The nanobody covers a mixed surface on translation initiation factor IF-1 from Helicobacter acinonychis: a charged helical turn near the amino terminus, hydrophobic side chains on nearby strands, and adjoining loops. All structures and outcomes here come from computation rather than measurement.

Target: MARDDVIEVDGKVIEALPNATFKVELDNKHVVLCRISGKMRMHYIRIALGDRVKLELTPYSLDRGRITFRYK

Starting binder: QWQLVESGGGLVQAGGSLRLSCTASGFTFSNFNLGWYRQTAGNEREWVALIKEPTFPLYADSVKGRFTISRDNAKNTVYLQMNSLKPEDTAVYYCTASYELPSPGKKTRYWGQGTPVTVSS

A model of the two together, with the target as the first chain:
Amino acid sequence: MARDDVIEVDGKVIEALPNATFKVELDNKHVVLCRISGKMRMHYIRIALGDRVKLELTPYSLDRGRITFRYK
Amino acid sequence: QWQLVESGGGLVQAGGSLRLSCTASGFTFSNFNLGWYRQTAGNEREWVALIKEPTFPLYADSVKGRFTISRDNAKNTVYLQMNSLKPEDTAVYYCTASYELPSPGKKTRYWGQGTPVTVSS
Repeated sequence: MARDDVIEVDGKVIEALPNATFKVELDNKHVVLCRISGKMRMHYIRIALGDRVKLELTPYSLDRGRITFRYK
Repeated sequence: QWQLVESGGGLVQAGGSLRLSCTASGFTFSNFNLGWYRQTAGNEREWVALIKEPTFPLYADSVKGRFTISRDNAKNTVYLQMNSLKPEDTAVYYCTASYELPSPGKKTRYWGQGTPVTVSS
């Protein structure tokens, strides 16, 4: 992914959906539809309702993203 | 022929404020995600703020609480209000407009020429 195409934001998981898909609420209350990253899947990271997470978005589509980190 | 034109940059003391503006000609903002990036010499451009709709702004952690992005589609203009400026905010600020067609997923992105901002301590 090009450097200019990476937007990192934080949010809270508010819904788990099929196929490792999640709704994540940002601090501004907007909801982003996300999937977990392949790297997190390979490391067996589980995502649960209420988790704080880091997302990657692109400037071209701000309503879909990828979860790249789970905060403790 | 499209154009994005930034204005409002300049020299300001730390703790001060500036308001950047960016106006489009040759196209309209209505379907674009709009934003501001900044760049220092020798470094890659970094995102500062993006806005999809007036109620959907996003900010880099380094500027949250200090910067506010807004858009006025009727004036074909996007703004960046920069408050509590720090020397670390010194950069050339670039306006951008981004859009992806749903099929075949064509990405379109326009950039302005940049407006320099210097924050002295």

Numbering runs sequentially along each chain, without an antibody scheme. Substituted residues are always the binder's, and the partners they touch are the target's.

## Round 1

The starting design receives methionine in place of both Asn33 and Tyr99, and phenylalanine in place of Glu100. Asn33, in CDR1, hydrogen-bonds to the backbone of target Pro59 and Tyr60; the others, in CDR3, graze Tyr60.

Predicted affinity decreases, and the substitutions are dropped. Phe100 gains packing, but Met33 loses the backbone hydrogen bonds, which nonpolar contact probably cannot replace.

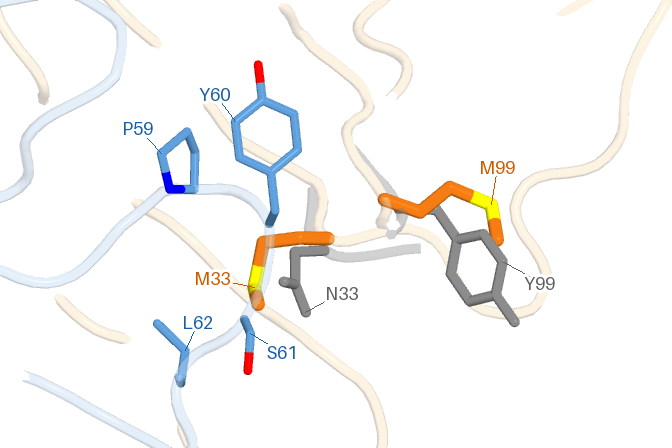
Methionines replace Asn33 and Tyr99 near target Pro59 to Leu62, with old side chains gray, new ones orange and target residues blue. Each close-up shows one of several predicted models, with close polar atoms joined by dashes; the text goes by what most predictions agree on, which may be fewer bonds.

## Round 2

CDR2 takes glycine in place of Thr55 and tryptophan in place of Phe56; CDR3 takes proline in place of Leu101 and isoleucine in place of Thr108. Only Phe56 has substantial contacts, with target His30 and Leu62.

This variant is predicted to bind slightly more tightly and becomes the best design so far. Trp56 keeps that packing, and both it and the Gly55 backbone hydrogen-bond to His30, possibly explaining the gain.

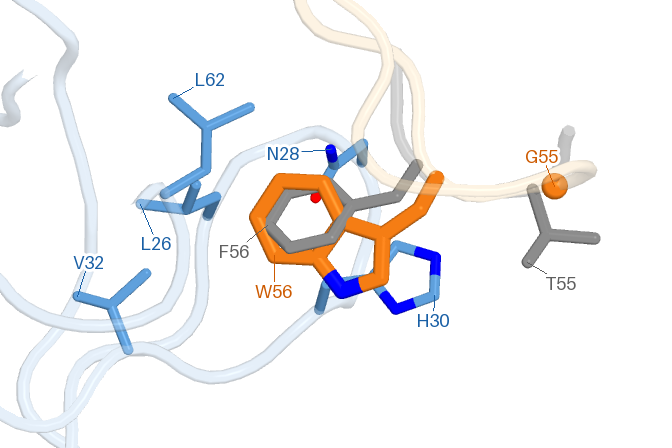
Tryptophan replaces Phe56 and glycine replaces Thr55 near target His30 and Leu62.

## Round 3

Threonine goes in place of Ile51, methionine in place of Lys107 and valine in place of Arg109. Ile51 grazes target Leu62, and Lys107 lies against Tyr60. Arg109, in CDR3, forms a salt bridge with Asp5, hydrogen-bonds to the Asp4 backbone and rests on Pro59 and Tyr60.

Predicted affinity decreases sharply, and the variant is discarded. No reliable complex emerges, plausibly because valine lacks arginine's reach and charge.

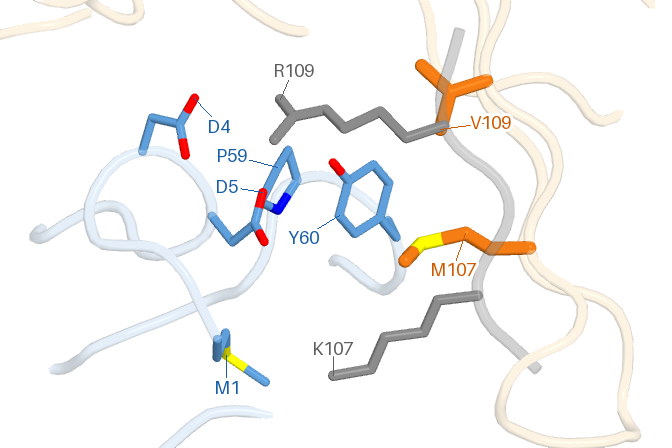
Valine replaces Arg109 and methionine replaces Lys107, shown with target Asp4, Asp5 and Tyr60.

## Round 4

Next come arginine in place of Lys52, isoleucine in place of Glu100 and tyrosine in place of Arg109. Lys52, in CDR2, touches target Leu62 and Asp63, Glu100 grazes Tyr60, and Arg109 pairs with Asp5.

The design is predicted to bind far worse and is dropped. Arg52 gains a salt bridge with Asp63, but Tyr109 offers Asp5 only a hydrogen bond, and binder Tyr37 loses Asp4. The acidic turn seems to prefer a cation at 109.

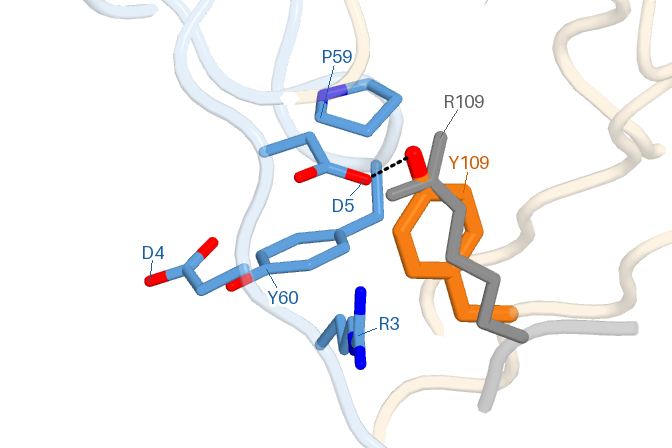
Tyrosine replaces Arg109 near target Arg3, Asp5 and Pro59.

## Round 5

The sole substitution is alanine in place of Ser98, a CDR3 residue against target Pro59 and Tyr60.

Predicted affinity increases, and alanine is kept. It has the same partners, while binder Leu58 regains contact with Leu62. A methyl group probably suits these rings better than a hydroxyl, which is costly to remove from water.

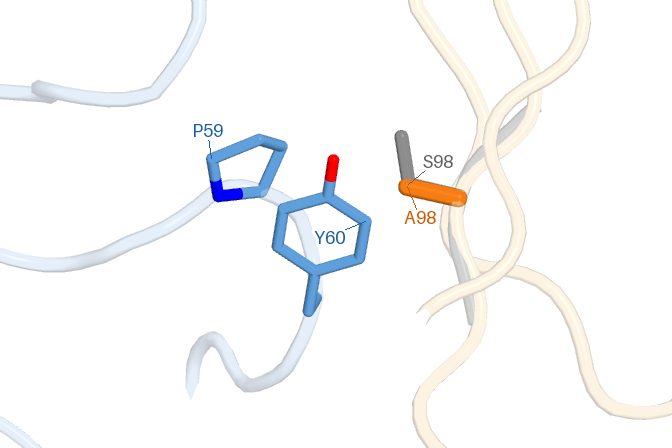
Alanine replaces Ser98 beside target Pro59 and Tyr60.

## Round 6

This round puts threonine in place of Glu53, serine in place of Trp56, isoleucine in place of Leu58 and valine in place of Tyr99. Trp56 contacts target His30 and, like Leu58, Leu62; the others touch little.

The variant is predicted to bind much more weakly and is set aside. Ser56 turns to Asn28, Ile58 makes only glancing contacts, and binder Tyr37 loses Asp4. Losing the aromatic ring probably contributes.

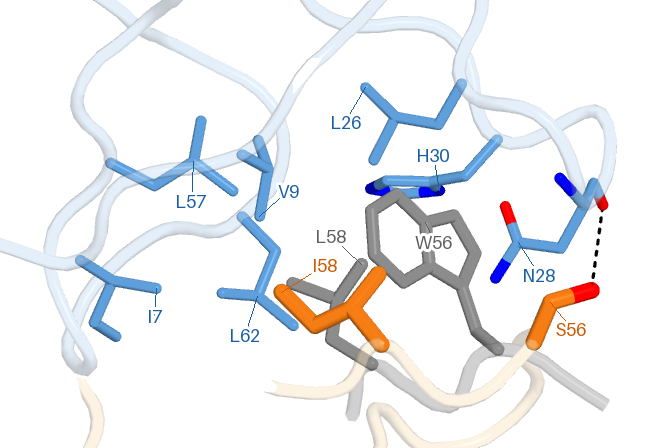
Isoleucine replaces Leu58 and serine replaces Trp56 near target Asn28, His30 and Leu62.

## Round 7

The binder takes serine in place of Lys52, alanine in place of Trp56, methionine in place of Tyr99 and glutamate in place of Lys106. Between them, Lys52 and Trp56 cover target His30, Leu62 and Asp63; the others are peripheral.

Predicted affinity hardly moves, so nothing is kept. Ser52 still touches Leu62 and Ala56 touches His30, but the contacts do not explain this tolerance.

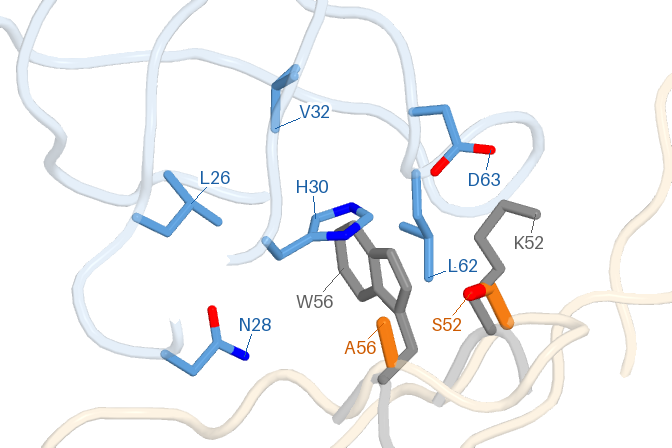
Alanine replaces Trp56 and serine replaces Lys52 near target His30, Leu62 and Asp63.

## Round 8

Alanine in place of Trp56 now stands alone, removing the ring that meets target His30 and Leu62.

The design is predicted to bind worse, and tryptophan stays. Ala56 contacts only Asn28, so the ring's interactions appear useful. The accompanying substitutions in round 7 presumably offset their loss.

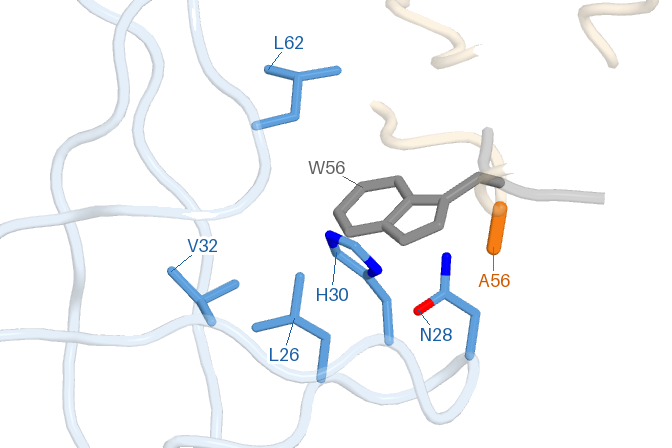
Alanine replaces Trp56 near target Asn28, His30 and Leu62.

## Round 9

Leucine goes in place of Lys107, which leans on target Tyr60.

Predicted binding is essentially unchanged, and lysine remains. Leu107 touches Tyr60 and Met1, suggesting that a hydrocarbon chain serves here with or without a charge.

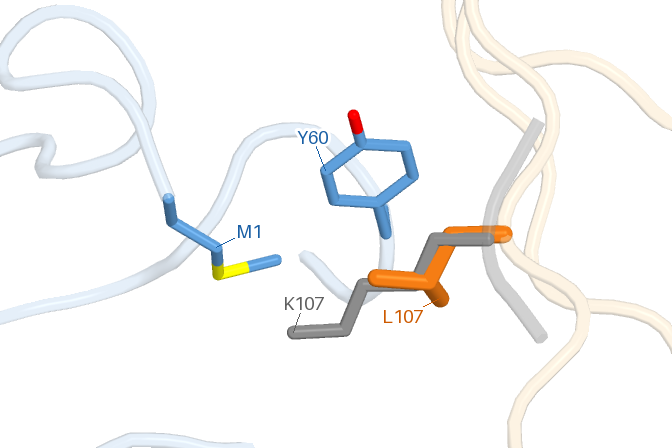
Leucine replaces Lys107 near target Met1 and Tyr60.

## Round 10

The substitutions are phenylalanine in place of Trp56, isoleucine in place of Tyr99 and tyrosine in place of Ile108. Trp56 meets target His30 and Leu62; the others skim Tyr60.

The variant is predicted to bind about equally well and is not adopted. Phe56 lacks the hydrogen bond but contacts Leu26, Asn28, His30 and Leu62, so aromatic packing may suffice.

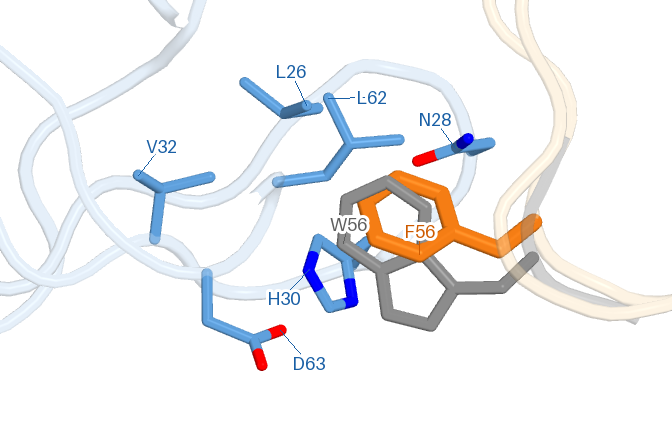
Phenylalanine replaces Trp56 near target Leu26, Asn28, His30 and Leu62.

## Round 11

CDR2 receives serine in place of Lys52, alanine in place of Trp56 and phenylalanine in place of Leu58. All the outgoing residues touch target Leu62.

Predicted affinity stays level, and the best design so far stands. Ala56 makes little contact, but Phe58 reaches Leu26, His30 and Leu62, perhaps standing in for the missing ring.

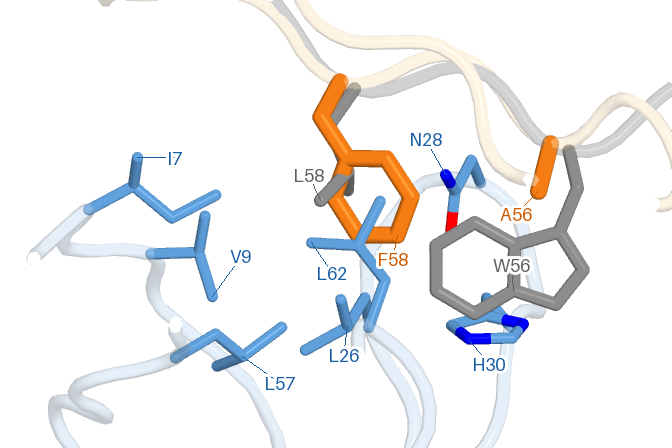
Phenylalanine replaces Leu58 and alanine replaces Trp56 near target Leu26, His30 and Leu62.

## Round 12

Isoleucine comes in place of Asn33, glutamine in place of Leu58 and tyrosine in place of Arg109. Asn33 and Arg109 hydrogen-bond to the target backbone, and Leu58 touches Leu62.

Predicted affinity decreases steeply, and none is retained. The binder cannot be placed reliably. Removing polar anchors on both the loop and the helical turn is a likely cause.

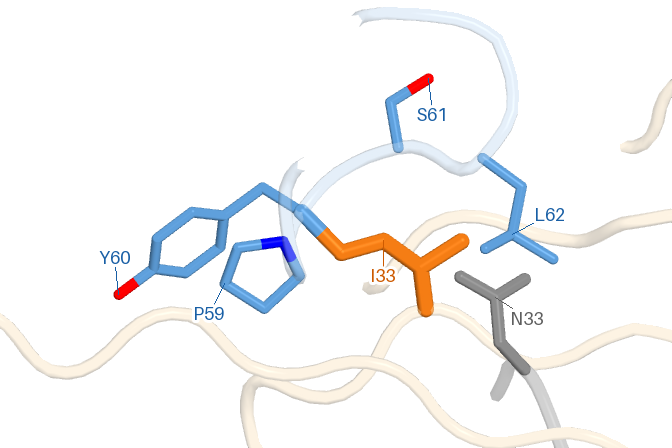
Isoleucine replaces Asn33, shown with target Pro59 to Leu62.

## Round 13

This variant has alanine in place of Trp56, leucine in place of Lys107 and glutamine in place of Arg109. The old residues' target partners include His30, Tyr60 and Asp5, respectively.

It is predicted to bind far more weakly and is discarded, with no dependable binding arrangement. Alone, Leu107 is tolerated and Ala56 costs less, which points toward the loss of Arg109.

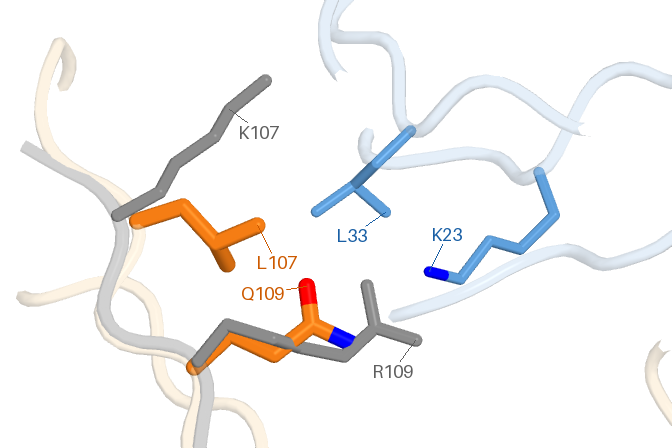
Glutamine replaces Arg109 and leucine replaces Lys107, with the old binder overlaid on the new pose near target Lys23 and Leu33.

## Round 14

CDR2 takes serine in place of Lys52, glutamate in place of Pro54 and isoleucine in place of Leu58. Lys52 and Leu58 touch target Leu62; Pro54 has no lasting partner.

The design is predicted to bind better and becomes the best design so far. Ser52 and Ile58 merely brush the target, and Glu54 stays free. The contacts do not explain the gain, and no single substitution can be credited.

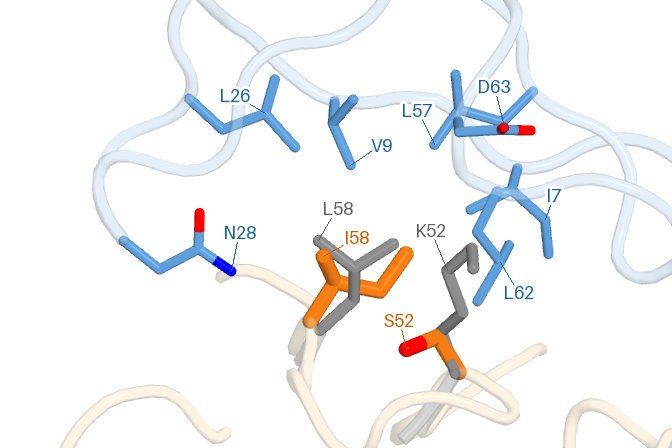
Isoleucine replaces Leu58 and serine replaces Lys52 near target Val9, Leu26 and Leu62.

## Round 15

Leucine goes in place of both Trp56 and Lys107, and tyrosine in place of Ala98. Trp56 covers target His30 and Leu62, while Ala98 and Lys107 adjoin Tyr60.

Predicted affinity decreases greatly, and the variant is dropped. Leu56 loses Leu62. Tyr98 reaches the Asp4 backbone, but binder Glu44 and Arg45 lose salt bridges to Arg3 and Asp4. Bulk at 98 may displace the helical turn.

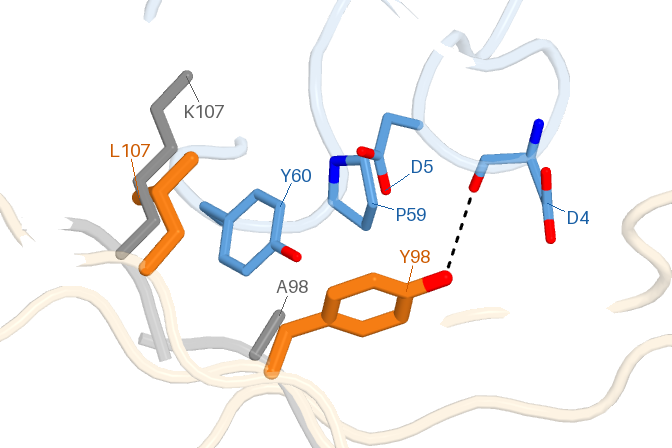
Tyrosine replaces Ala98 and leucine replaces Lys107 near target Asp4, Pro59 and Tyr60.

## Round 16

Methionine comes in place of both Ser52 and Ala98, and tyrosine in place of Lys107. Ser52 grazes target Leu62; the others adjoin Tyr60.

The variant is predicted to bind much worse and is not kept. Met52 gains packing on His30 and Leu62, but binder Tyr37 and Arg45 lose Asp4, again suggesting crowding at 98.

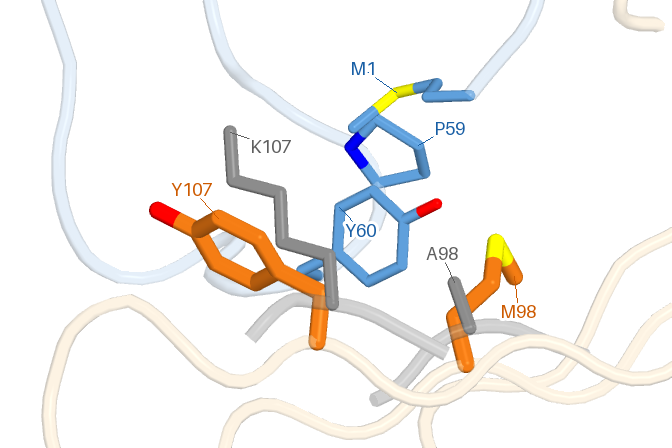
Methionine replaces Ala98 and tyrosine replaces Lys107 near target Pro59 and Tyr60.

## The resulting design

The best design overall combines the substitutions of rounds 2, 5 and 14, and is predicted to bind far more tightly than the start.

Final binder: QWQLVESGGGLVQAGGSLRLSCTASGFTFSNFNLGWYRQTAGNEREWVALISEEGWPIYADSVKGRFTISRDNAKNTVYLQMNSLKPEDTAVYYCTAAYEPPSPGKKIRYWGQGTPVTVSS

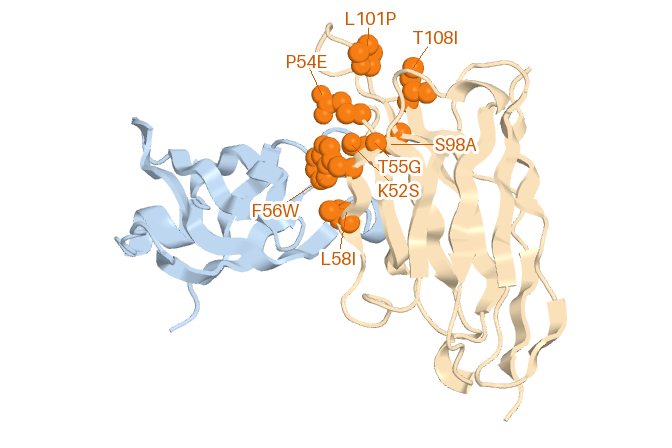
The final complex shows the target in pale blue, the binder in pale orange and changed side chains as orange spheres.

## What the target wants

The predictions favor Arg109 against the target's acidic Asp4 and Asp5, and Asn33 against the backbone of its Pro59 and Tyr60, although neither binder residue is changed alone. The binder's unaltered framework also carries the interface: Tyr37, Glu44, Arg45 and Trp111 meet the helical turn, while Trp47 covers target Ile7 and Val9.

Single substitutions support small, nonpolar alanine at binder position 98 and tryptophan over alanine at 56, facing target His30 and Leu62; phenylalanine also serves there in combination. Position 107 accepts lysine or leucine, and Ser52, Glu54 and Ile58 are favored as a set. The predictions disfavor combinations that remove the charge at 109, sacrifice hydrogen bonding at 33 or add bulk at 98, even when new contacts appear elsewhere.